The binder covers a mostly beta-strand surface on a pirin C-terminal domain-containing protein from Gammaproteobacteria. The site takes in a short loop, a strand rich in charged side chains, and a neighbouring patch of alanine, leucine and phenylalanine.

Target sequence: MRKTFEFEVKGHNVKITNSWFSGAKLYVNGDLKDTDKTRVARGDVALLATNLGEAGFLQIKPLSTPFTVEMDAYLVVGNNSEHVYSSHKQLNQ

Starting antibody Fv: VH: QVQLQESGAELVRPGASVKLSCKASGYTFTQYLMNWVKQRPGQGLEWIGNIFPFKGRINYNQKFKDKATLTVDKSSNTAYIQLSSPTSEDSAVYYCTREDEGFRYWGQGTTLTVSA VL: DIQLTQSPALMSASPGEKVTMTCSASSSVDSIYWYQQKPRSSPKPWIYLTSNLASGVPARFSGSGSGTSYSLTISSMEAEDAATYYCQQGSSSPWTFGGGTKLELK

Predicted structure:
Amino acid sequence: MRKTFEFEVKGHNVKITNSWFSGAKLYVNGDLKDTDKTRVARGDVALLATNLGEAGFLQIKPLSTPFTVEMDAYLVVGNNSEHVYSSHKQLNQ
Amino acid sequence: QVQLQESGAELVRPGASVKLSCKASGYTFTQYLMNWVKQRPGQGLEWIGNIFPFKGRINYNQKFKDKATLTVDKSSNTAYIQLSSPTSEDSAVYYCTREDEGFRYWGQGTTLTVSA
Amino acid sequence: DIQLTQSPALMSASPGEKVTMTCSASSSVDSIYWYQQKPRSSPKPWIYLTSNLASGVPARFSGSGSGTSYSLTISSMEAEDAATYYCQQGSSSPWTFGGGTKLELK
Repeated sequence: MRKTFEFEVKGHNVKITNSWFSGAKLYVNGDLKDTDKTRVARGDVALLATNLGEAGFLQIKPLSTPFTVEMDAYLVVGNNSEHVYSSHKQLNQ
Repeated sequence: QVQLQESGAELVRPGASVKLSCKASGYTFTQYLMNWVKQRPGQGLEWIGNIFPFKGRINYNQKFKDKATLTVDKSSNTAYIQLSSPTSEDSAVYYCTREDEGFRYWGQGTTLTVSA
Repeated sequence: DIQLTQSPALMSASPGEKVTMTCSASSSVDSIYWYQQKPRSSPKPWIYLTSNLASGVPARFSGSGSGTSYSLTISSMEAEDAATYYCQQGSSSPWTFGGGTKLELK
């Protein structure tokens, strides 16, 4: 079963696909930027990441639950980390 | 200012392993993929692979998986490519290039010549 | 692997002429990158994400396309535009380049 996560950050189109066969893949504007094959993720490690140029350093923290996977994305600029996407939490912005 | 400084030209005998370097400066080394590209005389560009210093992930073009070994030294902001068992087919210019919405920054290239 | 086929392999143009070169992908990609290379020099980023000019690239250059068909256009050839141009895709590993179009001044 493939699960897809899509969102926009600072004008960049971000897509994450996760499947048993191919693992997790991070795309920005259609370009493959990172992959990860970790089977169980605890939500506290940036298992996928990519630079978005001047916009900052995008970090993806996957979280495995008993029935699915969730994704949290953080944009790091200098010493600041902003939570910019969650598949399972409501973000205030 | 982003700079990628590659090691000097190399002349090697067939079979003698060789390691080329790319020293990066002017940016946060761990946050960008470092790519290696091969160009033979009169031929186009071939992507060899990349390494992501942030997490140590290496991705190889399958054509080169038994030829090239990519490493980094994060303390010196240096990327390396090691070529095993060089043959005349490995004689080329080798570029390191930083990926950032395409290959935005390129080293000056290192010419490798493998003697017959 | 996604193969990129550039056409023509070699072309020439007089100053002031419009130049168009193409990059065809063996399967769909989301965008194409273009690089300019002159002899004894590293490739230079020229066009990114299909249509955006890299820093310092003259406005006479443009890029367009989608799916499997992309192009680079020079609205009016200048002598300094003589170079080899490469296209590149990053949608699928391995990342691949086209074989290049060598543009000469007639």

Residues are numbered sequentially along each chain, not by an antibody numbering scheme. Every structure and binding effect here is computed rather than measured.

## Round 1: heavy-chain F52N, light-chain S91Y

Heavy-chain F52N in CDR-H2, paired with light-chain S91Y in CDR-L3, is predicted to bind worse than the start, which remains the incumbent. Heavy-chain Phe52 lies against target Asp34, Ala49 and Phe57, whereas asparagine only grazes Asp34 and Ala49. Light-chain position 91 stays marginal with either residue. Lost nonpolar packing is the likelier cause, though the swaps are not tested separately.

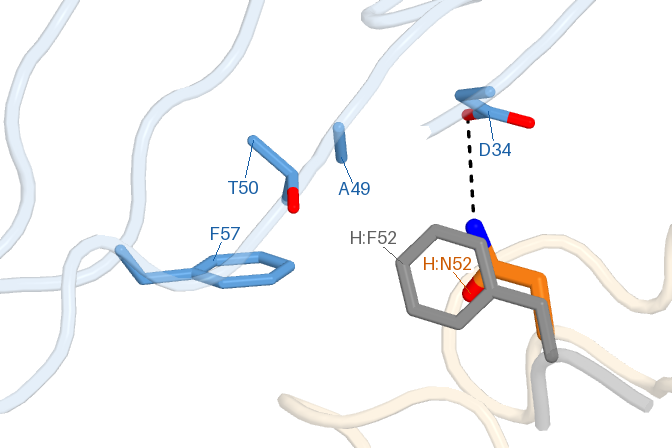
Heavy-chain F52N, with the old side chain in gray, the new one in orange, and target Asp34, Ala49, Thr50 and Phe57 in blue. Dashes in these pictures mark polar contacts in a single prediction; a bond that most other predictions lack is treated as absent in the text.

## Round 2: heavy-chain K55W

With heavy-chain K55W in CDR-H2, predicted affinity is about the same, so the incumbent stays. Lysine forms a salt bridge with target Asp34 and hydrogen bonds to the backbone of Thr35 and Leu47. Tryptophan instead rests on target Leu47, Leu48 and Ala49.

Nearby, heavy-chain Arg57 picks up target Asp36 and the Leu47 backbone, while heavy-chain Phe54 leaves target Ala46 and Ala49. The gains and losses appear to cancel.

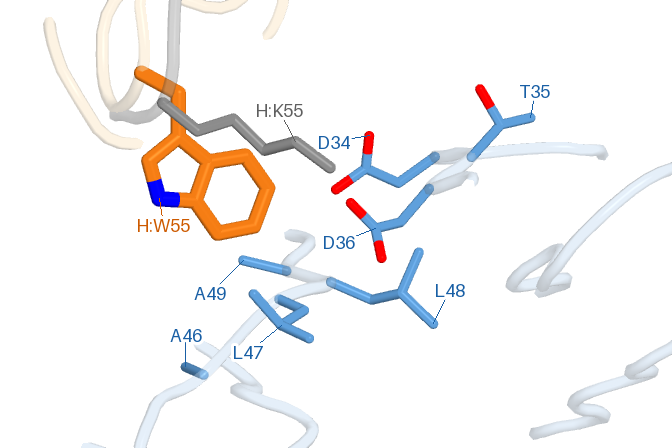
Heavy-chain K55W beside target Asp34, Thr35, Leu47, Leu48 and Ala49.

## Round 3: heavy-chain Y32T

Heavy-chain Y32T in CDR-H1 gives far lower predicted affinity and is dropped. Threonine keeps the hydrogen bond to target Asn51 but loses tyrosine's packing against it. Heavy-chain Phe52 also comes off target Asp34, and heavy-chain Phe54 off target Ala46 and Ala49, although heavy-chain Arg57 gains contacts. The penalty may reflect a wider shift in how the binder sits.

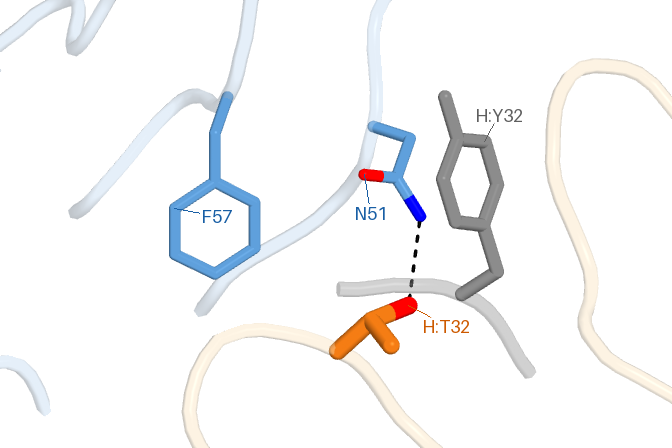
Heavy-chain Y32T with target Asn51 and Phe57.

## Round 4: heavy-chain L33K

Heavy-chain L33K, also in CDR-H1, is predicted to bind better and becomes the incumbent. Leucine hardly reaches target Lys33, while the new lysine hydrogen bonds to that residue's backbone. A long side chain ending in a donor plausibly suits an available carbonyl on this strand. The gain comes despite losing the hydrogen bond from heavy-chain Tyr32 to target Asn51 and the salt bridge from heavy-chain Glu99 to target Lys33.

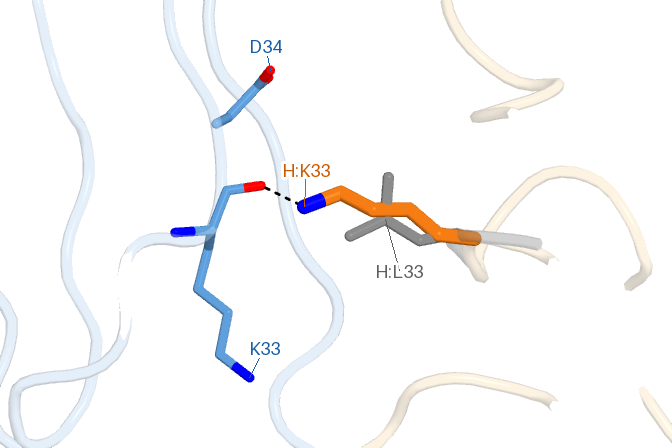
Heavy-chain L33K near target Lys33 and Asp34.

## Round 5: heavy-chain K33V and F54R

Combining heavy-chain K33V with F54R in CDR-H2 makes predicted affinity far lower, and neither is kept. In the incumbent, heavy-chain Lys33 bonds to the target backbone and Phe54 covers target Ala46, Ala49 and Phe57. The variant cannot be placed reliably, so its contacts are unknown. Valine has no side-chain donor and arginine brings charge to a nonpolar patch, so either could contribute.

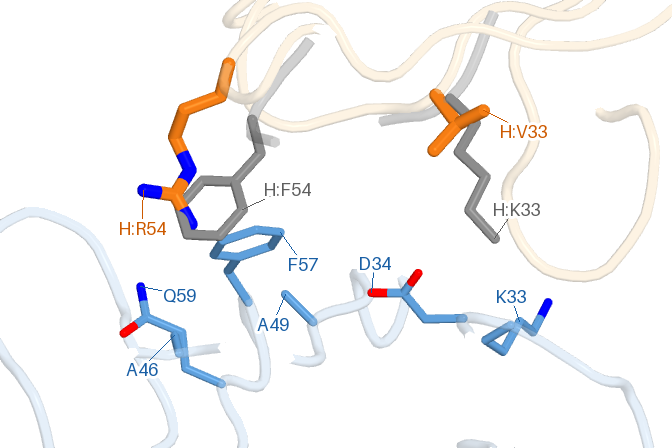
Heavy-chain K33V and F54R, laid onto the earlier design's pose, with target Lys33, Ala46, Ala49 and Phe57.

## Round 6: heavy-chain F54R and E101N

Heavy-chain F54R, now with E101N in CDR-H3, is predicted to bind far worse and is discarded. Again there is no trustworthy binding geometry. Heavy-chain Glu101 only brushes target His12 and Lys33 in the incumbent, so suspicion falls on the swap shared with round 5, although F54R is never tested alone.

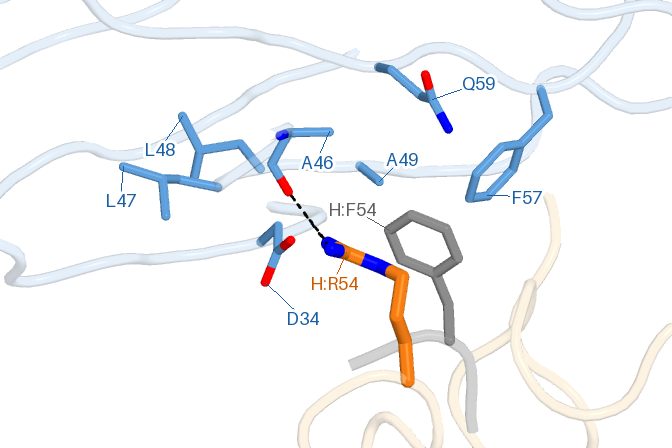
Heavy-chain F54R with target Ala46, Ala49, Phe57 and Gln59.

## Round 7: light-chain G90Y

For light-chain G90Y in CDR-L3, predicted affinity is lower, and glycine stays. The backbone hydrogen bond with target Leu32 survives, and tyrosine adds packing against target Asp31. These contacts do not explain the decline, though a bulky ring may be hard for the loop to accommodate.

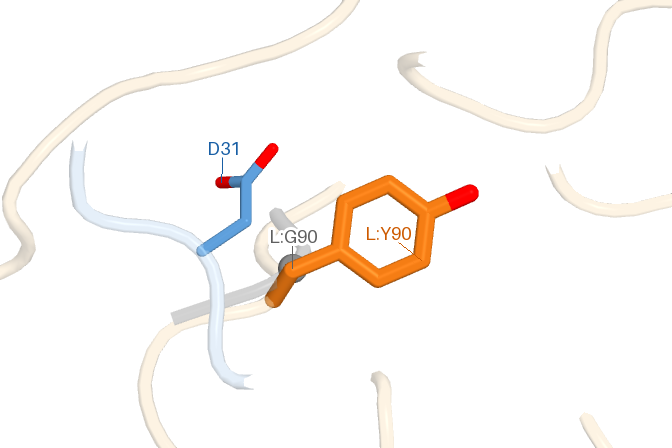
Light-chain G90Y next to target Asp31.

## Round 8: heavy-chain K55L, light-chain W95F

Heavy-chain K55L and light-chain W95F in CDR-L3 together give higher predicted affinity, and both enter the incumbent. Leucine gives up lysine's salt bridge and backbone hydrogen bonds to settle against target Leu48, a natural nonpolar partner. At light-chain position 95, the smaller ring loosens the contact with target Leu32.

Meanwhile, heavy-chain Lys33 gains a salt bridge to target Asp34, and heavy-chain Gln31 and Tyr32 gain hydrogen bonds to target Asn51. With another lysine serving that aspartate, the charge at position 55 may be dispensable, but the credit belongs to the pair of swaps.

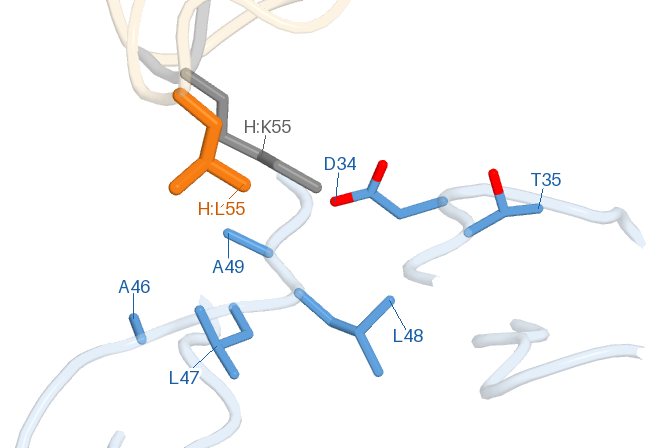
Heavy-chain K55L among target Asp34, Thr35, Leu47 and Leu48.

## Round 9: heavy-chain Y32S and L55M, light-chain F95Q

Heavy-chain Y32S and L55M plus light-chain F95Q leave predicted affinity essentially unchanged, and the incumbent holds. Serine keeps the hydrogen bond to target Asn51 without the packing, methionine only skims the area around target Leu48, and glutamine finds no lasting contact. Heavy-chain Gln31 also loses its bond to target Asn51.

The thinner contacts do not account for the level result. It does caution against reading round 3 as an absolute need for tyrosine.

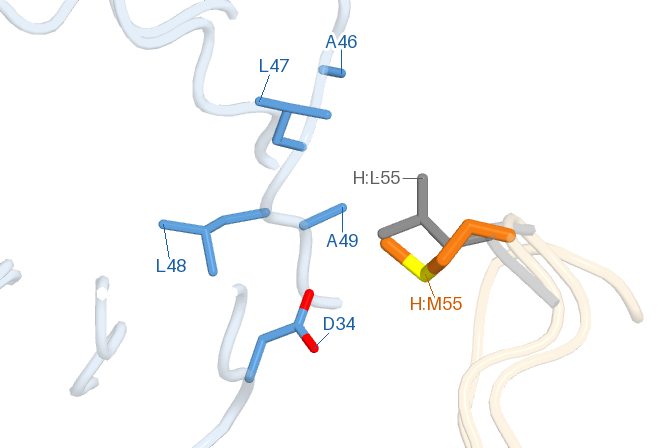
Heavy-chain L55M with target Asp34, Leu47, Leu48 and Ala49.

## Round 10: heavy-chain Y32L

The heavy-chain Y32L variant is predicted to bind worse, so tyrosine remains. Leucine still leans on target Asn51 but cannot hydrogen bond to its amide. Losing that polar partner may be the cost here, although threonine in round 3 shows that the bond alone is not enough.

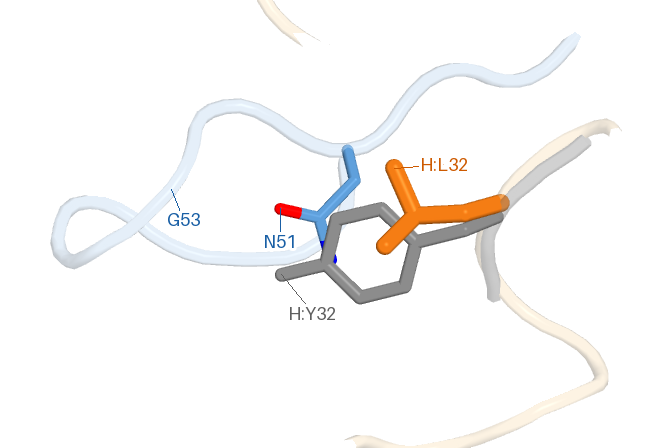
Heavy-chain Y32L beside target Asn51 and Gly53.

## Round 11: heavy-chain F52L, light-chain S31N and G90S

With heavy-chain F52L and light-chain S31N and G90S, predicted affinity is higher, and all three carry forward. Leucine keeps the packing on target Ala49 while giving up Asp34 and Phe57. In CDR-L1, asparagine hydrogen bonds to the backbone of target Asn29, which the old serine scarcely reaches. Light-chain Ser90 retains the backbone bond with target Leu32 and meets target Asp31 with much less bulk than tyrosine.

Heavy-chain Gln31 loses its bond to target Asn51, and heavy-chain Lys33 its salt bridge to target Asp34. The light-chain gains may outweigh these losses, but no swap is isolated.

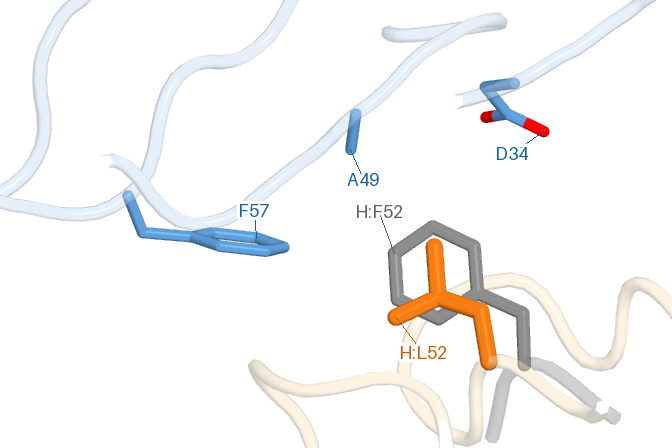
Heavy-chain F52L with target Asp34, Ala49 and Phe57.

## Round 12: heavy-chain F54V

Heavy-chain F54V lowers predicted affinity and is not kept. In this incumbent, the phenylalanine spans target Ala49, Phe57 and Gln59, while valine reaches only Phe57. Being hydrophobic seems insufficient here, probably because the patch takes a broad, flat side chain to cover it.

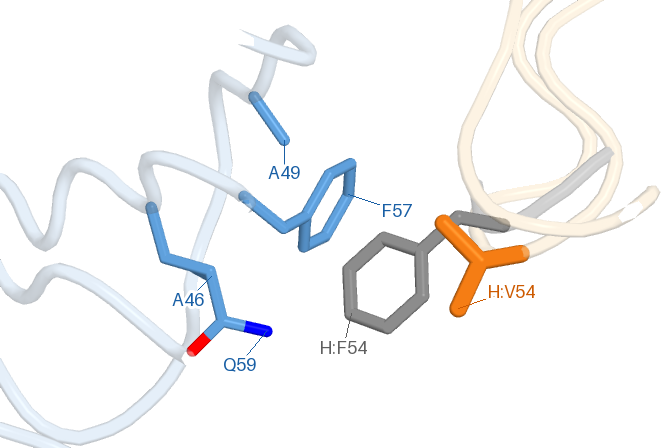
Heavy-chain F54V near target Ala46, Ala49, Phe57 and Gln59.

## Round 13: heavy-chain L52W

After heavy-chain L52W, the design is predicted to bind worse, leaving leucine in place. Tryptophan extends the packing from target Ala49 to Asp34 and Phe57, and heavy-chain Gln31 regains its bond to target Asn51. However, heavy-chain Phe54 loses target Gln59 and heavy-chain Leu55 loses target Leu48. The large ring seems to make its contacts at its neighbours' expense.

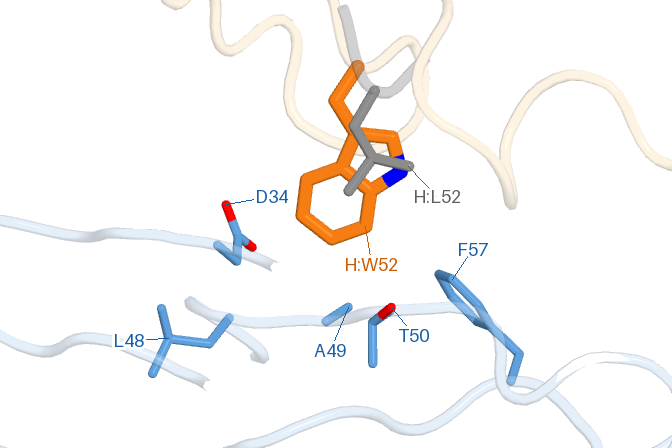
Heavy-chain L52W among target Asp34, Leu48, Ala49 and Phe57.

## Round 14: heavy-chain F54Y, L55P and D100N

Heavy-chain F54Y and L55P, with D100N in CDR-H3, yield lower predicted affinity, and the incumbent stands. Neither tyrosine nor proline holds a stable contact with the nonpolar patch. Heavy-chain Leu52 also loses target Ala49, and heavy-chain Arg57 loses contacts with target Thr35 and Asp36. Position 100 stays peripheral.

New polar contacts from heavy-chain Gln31 and Lys33 do not compensate. Proline's rigid backbone or tyrosine's added hydroxyl could be unsettling CDR-H2.

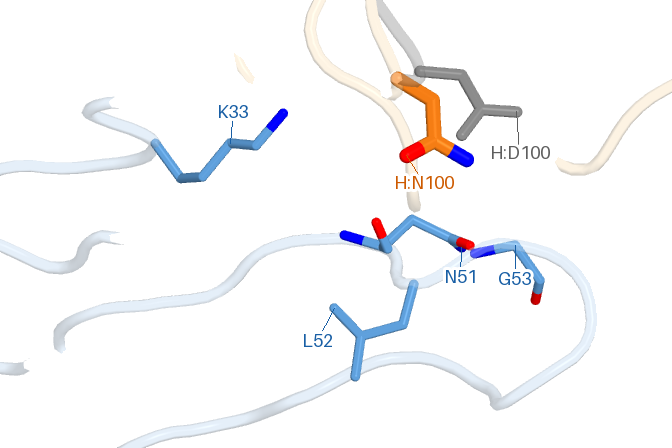
Heavy-chain D100N with target Lys33, Asn51, Leu52 and Gly53.

## Round 15: light-chain N31I and Y33H

Light-chain N31I and Y33H, both in CDR-L1, are predicted to make binding worse and are set aside. Histidine preserves tyrosine's hydrogen bond and packing with target Asp31. Isoleucine trades the bond to the target Asn29 backbone for packing against target Gly30 and Asp31. That looks a poor exchange on a polar loop, though histidine may share the blame.

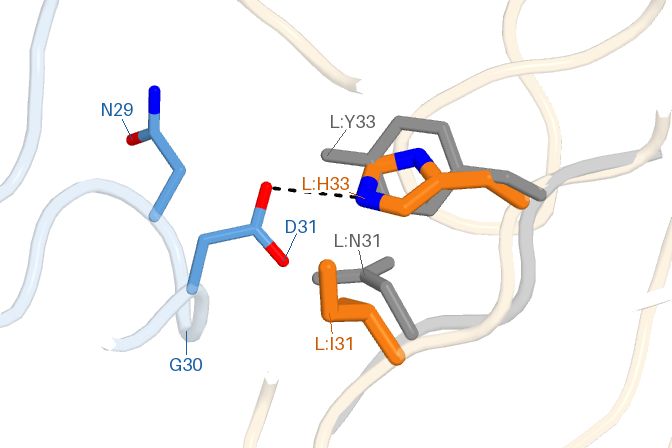
Light-chain N31I and Y33H beside target Asn29, Gly30 and Asp31.

## Round 16: heavy-chain D100G

Heavy-chain D100G is predicted to bind about as well as the incumbent and is not adopted. Aspartate lies at the fringe of target Asn51 and Gly53, whereas glycine's backbone hydrogen bonds to target Lys33. Heavy-chain Gln31 and Lys33 regain target Asn51 and Asp34, respectively, but heavy-chain Glu99 loses the salt bridge to target Lys33 that the incumbent has recovered. The polar contacts appear to be reshuffled without net benefit.

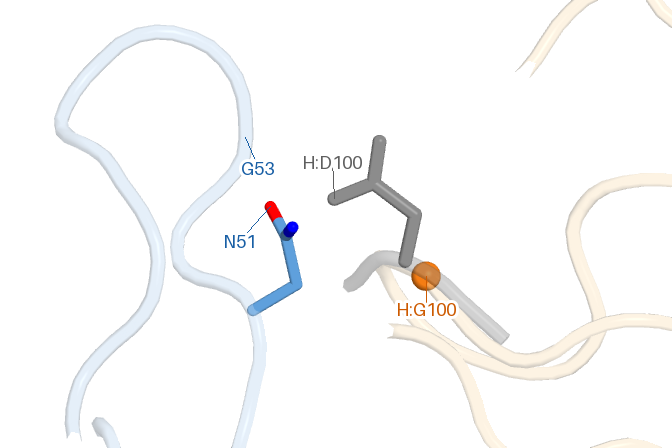
Heavy-chain D100G near target Asn51 and Gly53.

## What the predictions favor

The best design comes from round 11 and is predicted to bind far better than the start. It carries heavy-chain L33K, F52L and K55L, and light-chain S31N, G90S and W95F.

Final Fv: VH: QVQLQESGAELVRPGASVKLSCKASGYTFTQYKMNWVKQRPGQGLEWIGNILPFLGRINYNQKFKDKATLTVDKSSNTAYIQLSSPTSEDSAVYYCTREDEGFRYWGQGTTLTVSA VL: DIQLTQSPALMSASPGEKVTMTCSASSSVDNIYWYQQKPRSSPKPWIYLTSNLASGVPARFSGSGSGTSYSLTISSMEAEDAATYYCQQSSSSPFTFGGGTKLELK

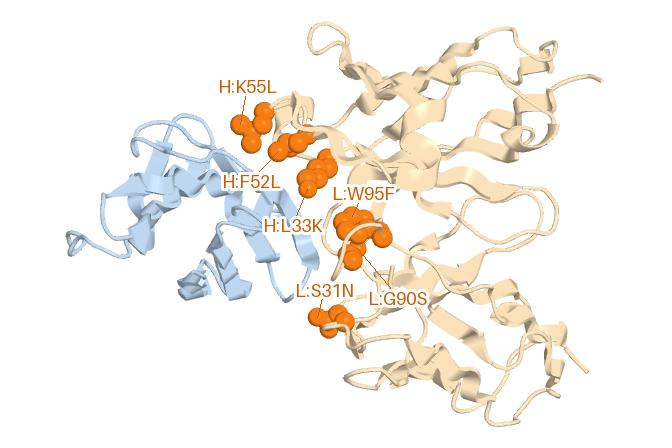
The final complex, with the target in pale blue, the binder in pale orange and side chains that differ from the start as orange spheres.

Over target Leu48, Ala49 and Phe57, the predictions favor a nonpolar CDR-H2, with heavy-chain Phe54 flanked by leucines at 52 and 55. Position 55 is fairly forgiving of side-chain type. Alongside, heavy-chain Gln31 rests on target Phe57, and heavy-chain Tyr32 is the safest choice against target Asn51.

Along the charged strand and its loop, they favor polar partners, especially those reaching the backbone. Heavy-chain Lys33, the only improvement tested alone, bonds to the backbone of target Lys33. Heavy-chain Arg57 pairs with target Asp34 and Asp36, and heavy-chain Glu99 with target Lys33, though neither is varied. Light-chain Asn31, Tyr33 and the backbone of Ser90 hydrogen bond with target Asn29, Asp31 and Leu32, respectively.

Single swaps argue against threonine or leucine at heavy-chain 32, tryptophan at 52, valine at 54, and tyrosine at light-chain 90. Combined swaps also cast doubt on arginine at heavy-chain 54 and, less firmly, asparagine at 52, proline at 55 and isoleucine at light-chain 31. Extra bulk can add contacts and still lower predicted affinity, so size each side chain to leave its neighbours' contacts intact.